# Side-chain replacements in a minibinder against the Rieske subunit of cytochrome b-c1

The target was the mitochondrial Rieske subunit of the cytochrome b-c1 complex.

Target sequence: MSASADVLAMSKTGIKLSDLPEGKNMAFKWRGQPLFVRHRTKKEIDQKAAVEVLQLRDSQHDLERVKKPEWFVLIGVCTHLGCVPIANAGDFGGYYCPCRGSHYDASGRIRKGSAPLNLEVPSYEFTSDDIVIVG

Starting binder sequence: GIRVEANWLEPIEDGDDTEYPVQLILYDDDDPDAPEKVFILFVNDDGETDDYDDNEDVDIEVEFEDDVFYIRFTFDDGTVYYVELDVDDQ

A model of the two together, with the target as the first chain:
């Protein structure tokens, strides 16, 4: 059922944050999947704070999904069919998976469409103000 | 047949090397509003490619010349599709 856990557990990737423009979603290859890192704008951060958590299909506050408000790290795999969501698309200012019409917000939370769960947030840590290690 | 849309993503700079992620959207003619697959190719300025799914049923050949990537997709049914991506159009 599961992939080789030993191979997956050994892979880590370091991302230099100073190369990520504000408002942009950058993609990296990690463990055979697209890894997205977004430098969120102040507007995006403030808008996520206003979301009513009890109205969400997969109820999670933005603070549970980020360690620093300006940096959002996620696995770019739609939780429905596994297509890669398109950044800066959809009706909620976040991500859109066109394969079956799933709309995610800027915290990667499912807001509309077929997907049952939020986009996955992987394990990561900031090792400095400029470097995040994912894995 | 298959129709392909390609979109540049932000380039990844690593010293002298640049990697160019390209998001590809594959449509079947029978359902133009519901893509069959969306994935990312990571191409570099040597014309090498890598994607996140090694089990793809598509053969991808990339050529890089004069800041243009020429990408050919060959599918299992023999269908061939071409994309030209100019680095300067980012």
């Amino acid at each position: 059922m599961s992939a080789s856990a030993d191979v997956l557990a050994m892979s880590k990737t370091g991302i230099k944050l100073s190369d990520l423009p504000e408002g942009k979603n950058m993609a990296f290859k990690w463990r055979g999947q697209p890894l997205f890192v977004r430098h969120r704008t102040k507007k995006e951060i403030d808008q996520k704070a206003a979301v009513e958590v009890l109205q969400l299909r997969d109820s999670q506050h933005d603070l549970e999904r980020v360690k620093k408000p300006e940096w959002f790290v996620l696995i770019g795999v739609c939780t429905h069919l596994g297509c890669v969501p398109i950044a800066n698309a959809g009706d909620f200012g976040g991500y859109y998976c066109p394969c079956r019409g799933s709309h995610y917000d800027a915290s990667g939370r499912i807001r509309k469409g077929s997907a049952p769960l939020n986009l996955e947030v992987p394990s990561y840590e900031f090792t400095s103000d400029d470097i995040v290690i994912v894995g | 047949g298959i129709r392909v849309e390609a979109n540049w993503l932000e380039p990844i700079e690593d010293g002298d090397d640049t990697e160019y992620p390209v998001q590809l959207i594959l449509y079947d003619d029978d359902d133009p509003d519901a893509p069959e697959k969306v994935f990312i190719l990571f191409v570099n300025d040597d014309g090498e490619t890598d994607d996140y799914d090694d089990n793809e049923d598509v053969d991808i050949e990339v050529e890089f010349e004069d800041d243009v990537f020429y990408i050919r997709f060959t599918f299992d049914d023999g269908t061939v599709y071409y994309v030209e991506l100019d680095v300067d159009d980012q």

All structures and binding outcomes described here were computed, and none was measured.

## Valine 38 to isoleucine

Replacing the binder's valine 38 with isoleucine made predicted binding much weaker than that of the starting design. Val38, in strand 4, had rested against target Cys83, Val84 and Pro98 and shared a backbone hydrogen bond with Val84. The variant could not be placed reliably on the target, which suggested little room for an extra carbon where the backbones met. The starting design remained the incumbent.

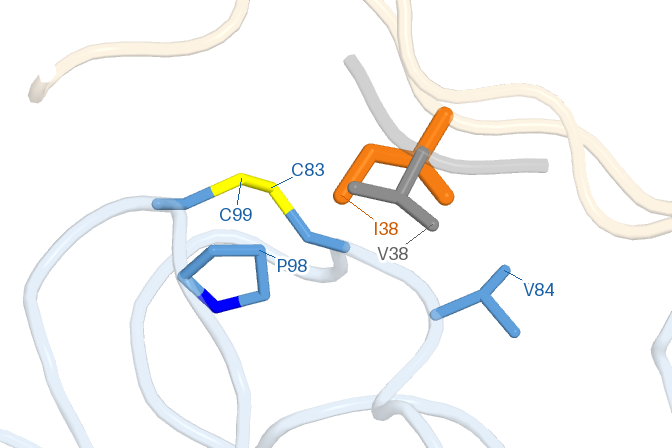
Valine 38 to isoleucine, with the old side chain in gray, the new one in orange, and target Cys83, Val84, Pro98 and Cys99 in blue. These views use one predicted model apiece and draw its polar contacts as dashes; the discussion ignores those that don't recur across predictions.

## Aspartate 50 to glutamine

Aspartate 50 to glutamine, in strand 5, was predicted to be deleterious. Asp50 had formed a salt bridge with target Lys29, which a neutral amide cannot reproduce. The lost charge was a likely cause, although the variant's binding mode was uncertain.

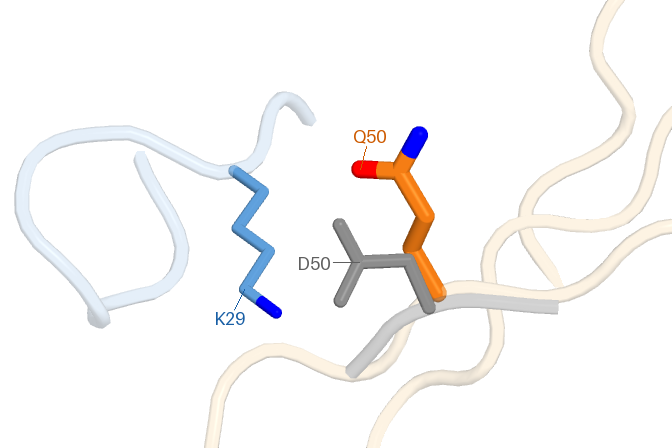
Aspartate 50 to glutamine, beside target Lys29.

## Glutamine 23 to isoleucine

Predicted binding was weaker with glutamine 23 changed to isoleucine. From strand 3, Gln23 had touched target Ile86 and hydrogen-bonded to the backbone of Val84 and Pro85. No dependable complex emerged, plausibly because a hydrocarbon side chain cannot make those bonds.

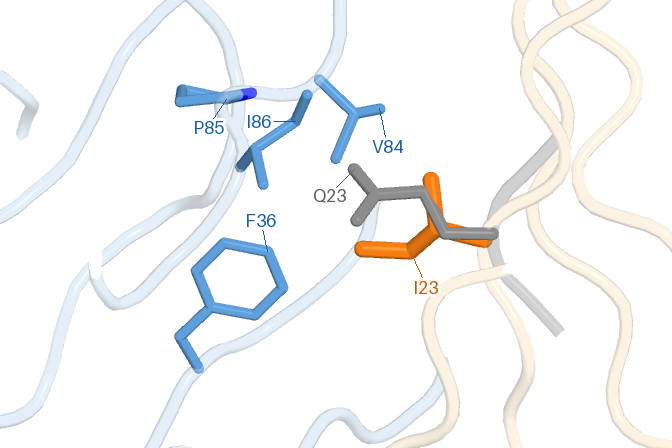
Glutamine 23 to isoleucine, overlaid on the incumbent's pose, with target Phe36, Val84, Pro85 and Ile86.

## Isoleucine 25 to valine

Shortening isoleucine 25 to valine, also in strand 3, weakened predicted binding. Ile25 had only grazed target Ile86, and the variant's placement was unclear, so the contacts offered little explanation.

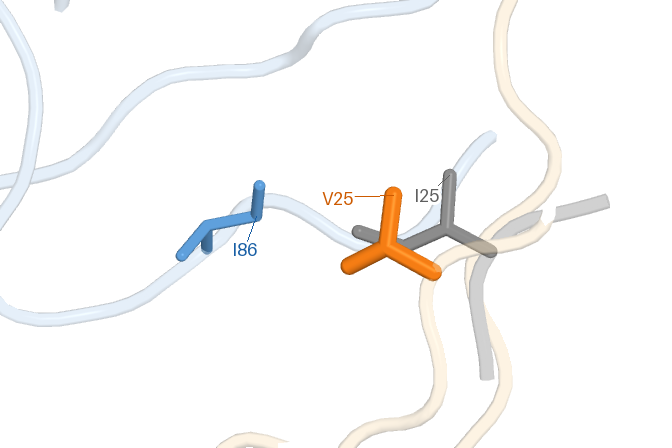
Isoleucine 25 to valine, near target Ile86.

## Lysine 37 to valine

The replacement of lysine 37 with valine was predicted to be deleterious. This strand 4 lysine had made only marginal contact with target Cys83 and Cys99. With no trustworthy model of the new complex, the cause stayed open.

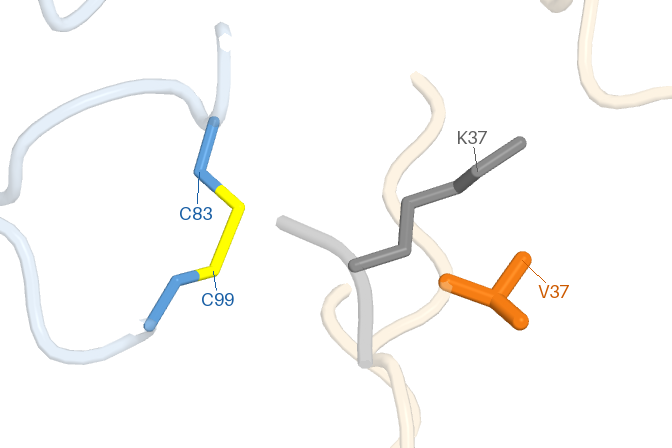
Lysine 37 to valine, superimposed on the incumbent's pose, with target Cys83 and Cys99.

## Phenylalanine 42 to tryptophan

Phenylalanine 42 to tryptophan gave stronger predicted binding, and this variant became the incumbent. Phe42, in strand 4, had lain against target Ala27, Phe28 and Lys29. Trp42 kept those contacts, reached target Pro34 and added a hydrogen bond to the Ala27 backbone. The indole's broader face and NH donor probably suited this target strand, outweighing a lost contact between binder Tyr52 and target Gly32.

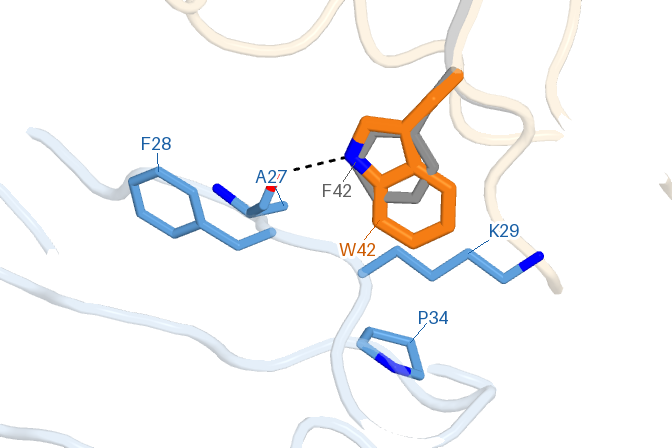
Phenylalanine 42 to tryptophan, with target Ala27, Phe28, Lys29 and Pro34.

## Isoleucine 40 to alanine

Against the new incumbent, isoleucine 40 to alanine was predicted to be strongly deleterious. Ile40 had extended from strand 4 into a hydrophobic patch of target Pro34, Phe36 and Val84. The variant found no convincing fit, probably because a lone methyl group could not cover that patch.

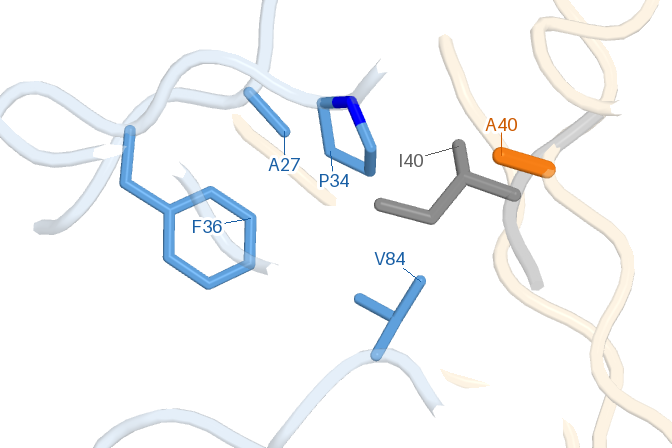
Isoleucine 40 to alanine, overlaid on the incumbent's pose, with target Ala27, Pro34, Phe36 and Val84.

## Proline 11 to methionine

Changing proline 11 to methionine left predicted binding much weaker. This loop proline had merely brushed target Met26, yet the variant had no well-defined position on the target. Proline restricts the backbone, so its contribution may have been to shape the loop.

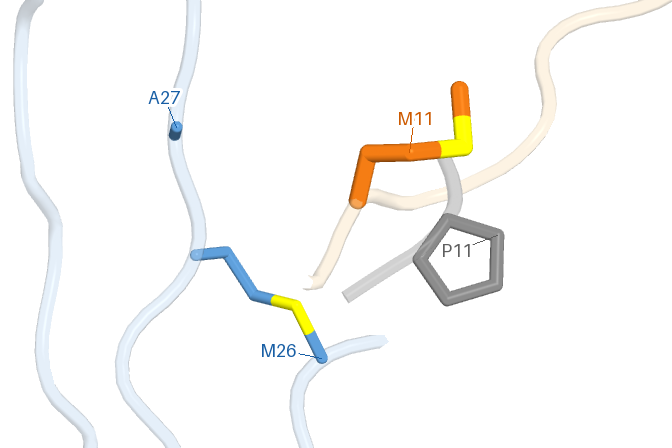
Proline 11 to methionine, near target Met26 and Ala27.

## Phenylalanine 39 to tyrosine

Predicted binding fell sharply when phenylalanine 39, in strand 4, became tyrosine. Its faint contact with target Val84 did not explain the loss, and the new complex was uncertain. The added hydroxyl may have been poorly tolerated within the binder's own fold.

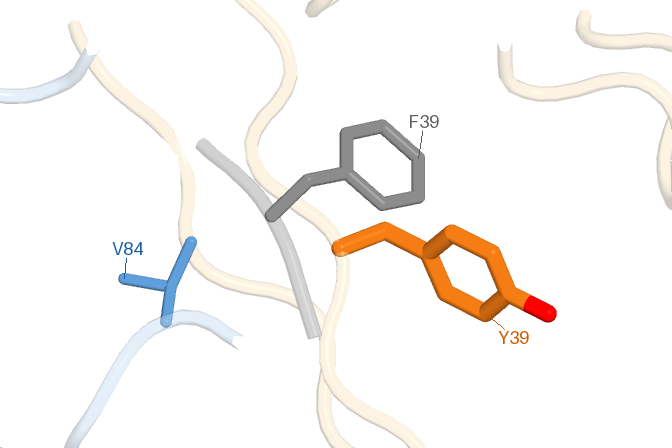
Phenylalanine 39 to tyrosine, beside target Val84.

## Valine 38 to leucine

Valine 38 to leucine was predicted to be strongly deleterious. Valine's fit against target Cys83, Val84 and Pro98 again gave way to an unreliable model. Leucine and isoleucine branch differently but are both larger than valine, which pointed to size as the shared problem.

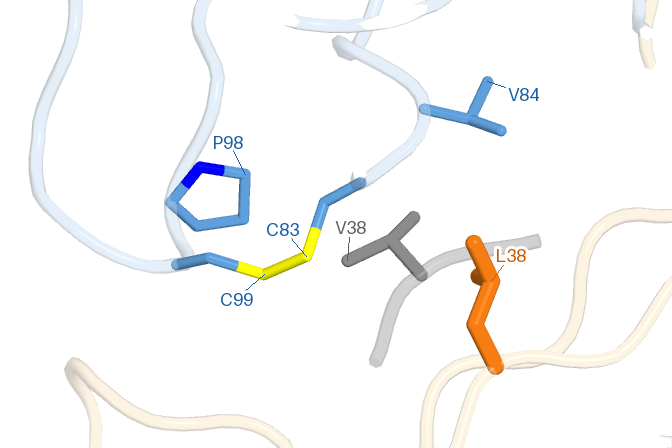
Valine 38 to leucine, superimposed on the incumbent's pose, with target Cys83, Val84, Pro98 and Cys99.

## Proline 11 to phenylalanine

With proline 11 changed to phenylalanine, predicted binding was much weaker. No credible interface emerged to show what became of the light contact with target Met26. Both a flexible and an aromatic hydrophobic residue had now fared badly here, consistent with a structural role for proline.

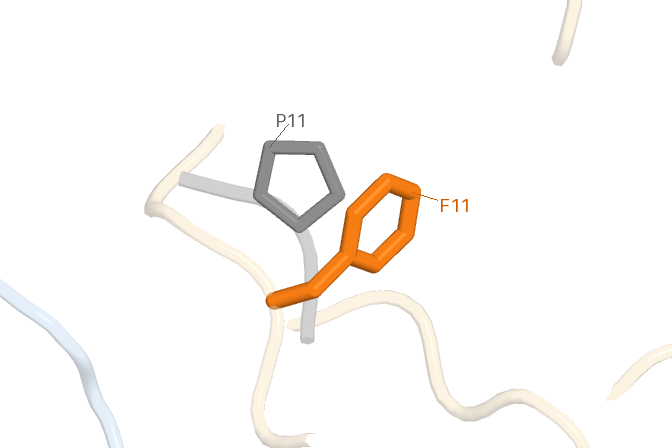
Proline 11 to phenylalanine, with no target residue close enough to draw.

## Glutamate 36 to proline

Glutamate 36 to proline was predicted to be beneficial, and it joined Trp42 in the incumbent. The loop glutamate had scarcely reached target Cys83 and Cys99, whereas Pro36 settled against target Pro98 and Cys99. A compact, rigid ring may have matched that target loop better than a mobile carboxylate.

The wider interface also shifted. Binder Asn7 gained contact with target Ile86 and a hydrogen bond to the Ala87 backbone, and binder Glu10 reached target Leu20. Binder Gln23 and Val38 lost their hydrogen bonds to target Val84, and binder Pro35 left target Pro98. The benefit could therefore have come partly from this rearrangement.

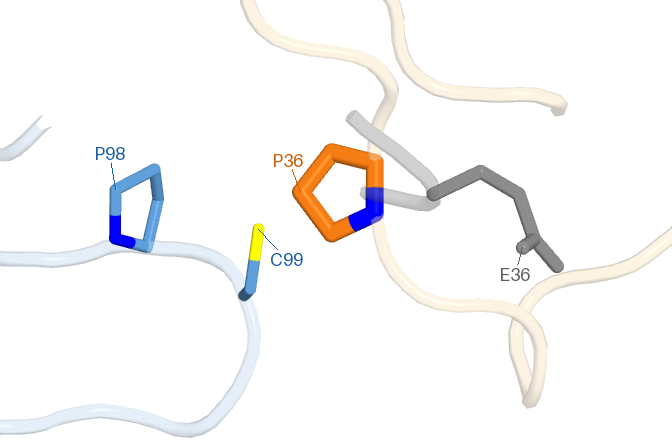
Glutamate 36 to proline, with target Pro98 and Cys99.

## Glutamine 23 to phenylalanine

Much weaker predicted binding followed the change of glutamine 23 to phenylalanine. In this incumbent, Gln23 lay against target Ile86 and hydrogen-bonded to the backbone of Pro85 and Ala87. The variant could not be positioned with confidence. Like isoleucine, phenylalanine lacks the amide, and its bulk may have added a clash.

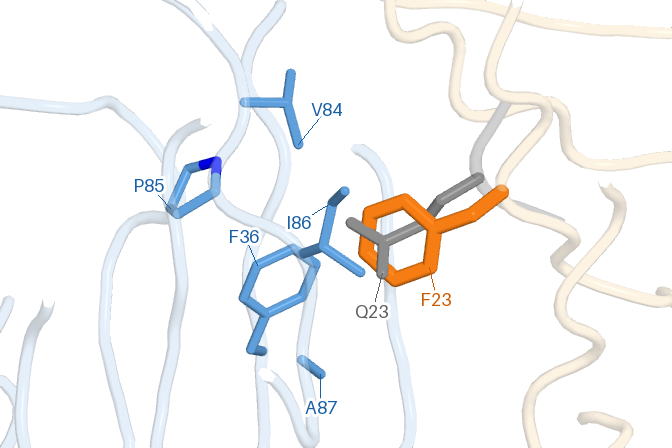
Glutamine 23 to phenylalanine, with target Phe36, Val84, Pro85, Ile86 and Ala87.

## Glutamate 10 to alanine and aspartate 51 to glutamate

Together, glutamate 10 to alanine and aspartate 51 to glutamate strengthened predicted binding, and both were carried forward. In its loop, Ala10 gave up glutamate's packing against target Leu20, Pro21, Lys24 and Asn25 but kept the backbone hydrogen bond with Asn25. In strand 5, Glu51 preserved aspartate's backbone hydrogen bond to target Lys29.

Elsewhere, binder Glu13 met target Asp19 and binder Val38 met target Ile86, while binder Asn7, Pro21 and Ile25 lost their packing against target Ile86, Ala27 and Pro98, respectively. This variant alone could not assign the gain to either replacement.

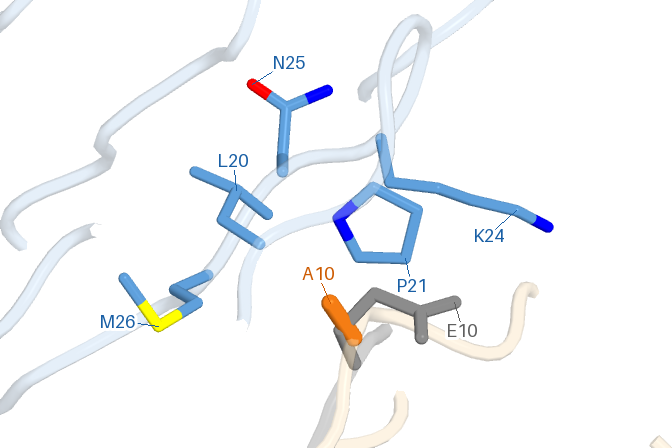
Glutamate 10 to alanine, with target Leu20, Pro21, Lys24, Asn25 and Met26.

## Alanine 10 to glutamate

Returning alanine 10 to glutamate, with Glu51 retained, was predicted to be deleterious. Glu10 recovered its packing against target Leu20, Pro21, Lys24 and Asn25. Binder Leu9 and Tyr52 gained contacts with target Ala27 and Gly32, respectively, while binder Glu13 lost target Asp19.

This comparison isolated position 10 and favored alanine despite its sparser contacts. Partly burying a carboxylate may have cost more than the packing returned. The separate effect of Glu51 remained unknown.

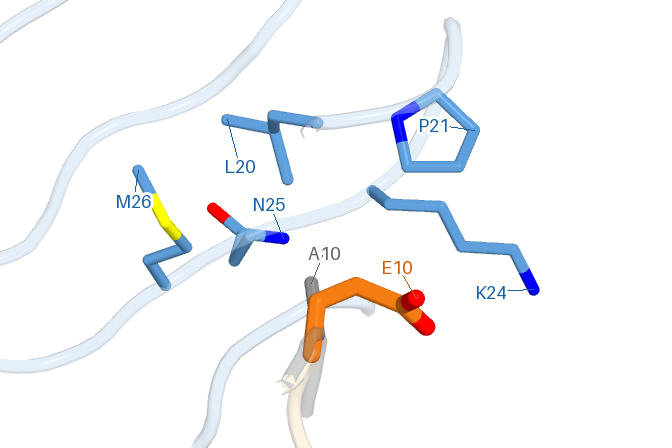
Alanine 10 to glutamate, with target Leu20, Pro21, Lys24, Asn25 and Met26.

## Glutamate 13 to isoleucine

Glutamate 13 to isoleucine, in strand 2, made predicted binding much weaker. Glu13 had touched target Asp19, bringing two negative charges close. Ile13 made no persistent target contact, and binder Val38 lost its contact with target Ile86. Removing an apparent repulsion thus did not help, and these changes only partly explained so large a loss.

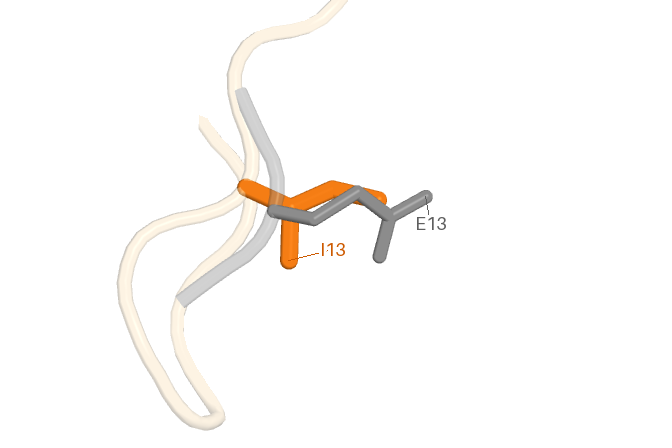
Glutamate 13 to isoleucine, with the incumbent overlaid on the variant's pose and no target residue close enough to draw.

## The resulting design

The best design combined phenylalanine 42 to tryptophan, glutamate 36 to proline, glutamate 10 to alanine and aspartate 51 to glutamate. Its interface was modelled with confidence, and its predicted binding was much stronger than that of the starting design.

Final binder sequence: GIRVEANWLAPIEDGDDTEYPVQLILYDDDDPDAPPKVFILWVNDDGETDEYDDNEDVDIEVEFEDDVFYIRFTFDDGTVYYVELDVDDQ

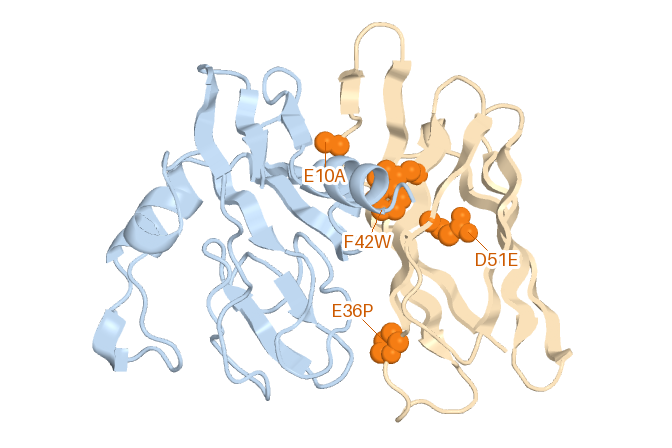
The whole final complex, with the target in pale blue, the binder in pale orange and side chains that differ from the start as orange spheres.

## What this target wants from a binder

The predictions favored a closely fitted hydrophobic face on binder strand 4: a small valine at 38 against target Val84, Ile86 and Pro98, isoleucine at 40 over target Pro34, Phe36 and Val84, and tryptophan at 42 to pack along target Ala27 to Lys29 and bond to the backbone. Around that face, they favored an amide at binder position 23 for the target's backbone and a negative charge at 50 for target Lys29. In the binder's loops, they preferred proline at 11 and 36 and alanine at 10.

The predictions argued against enlarging binder Val38, trimming Ile40, neutralizing Asp50 or making Gln23 hydrophobic. They also favored keeping binder Glu13, Ile25, Lys37 and Phe39 over the replacements tried, even though the contacts of these residues looked slight or unfavorable.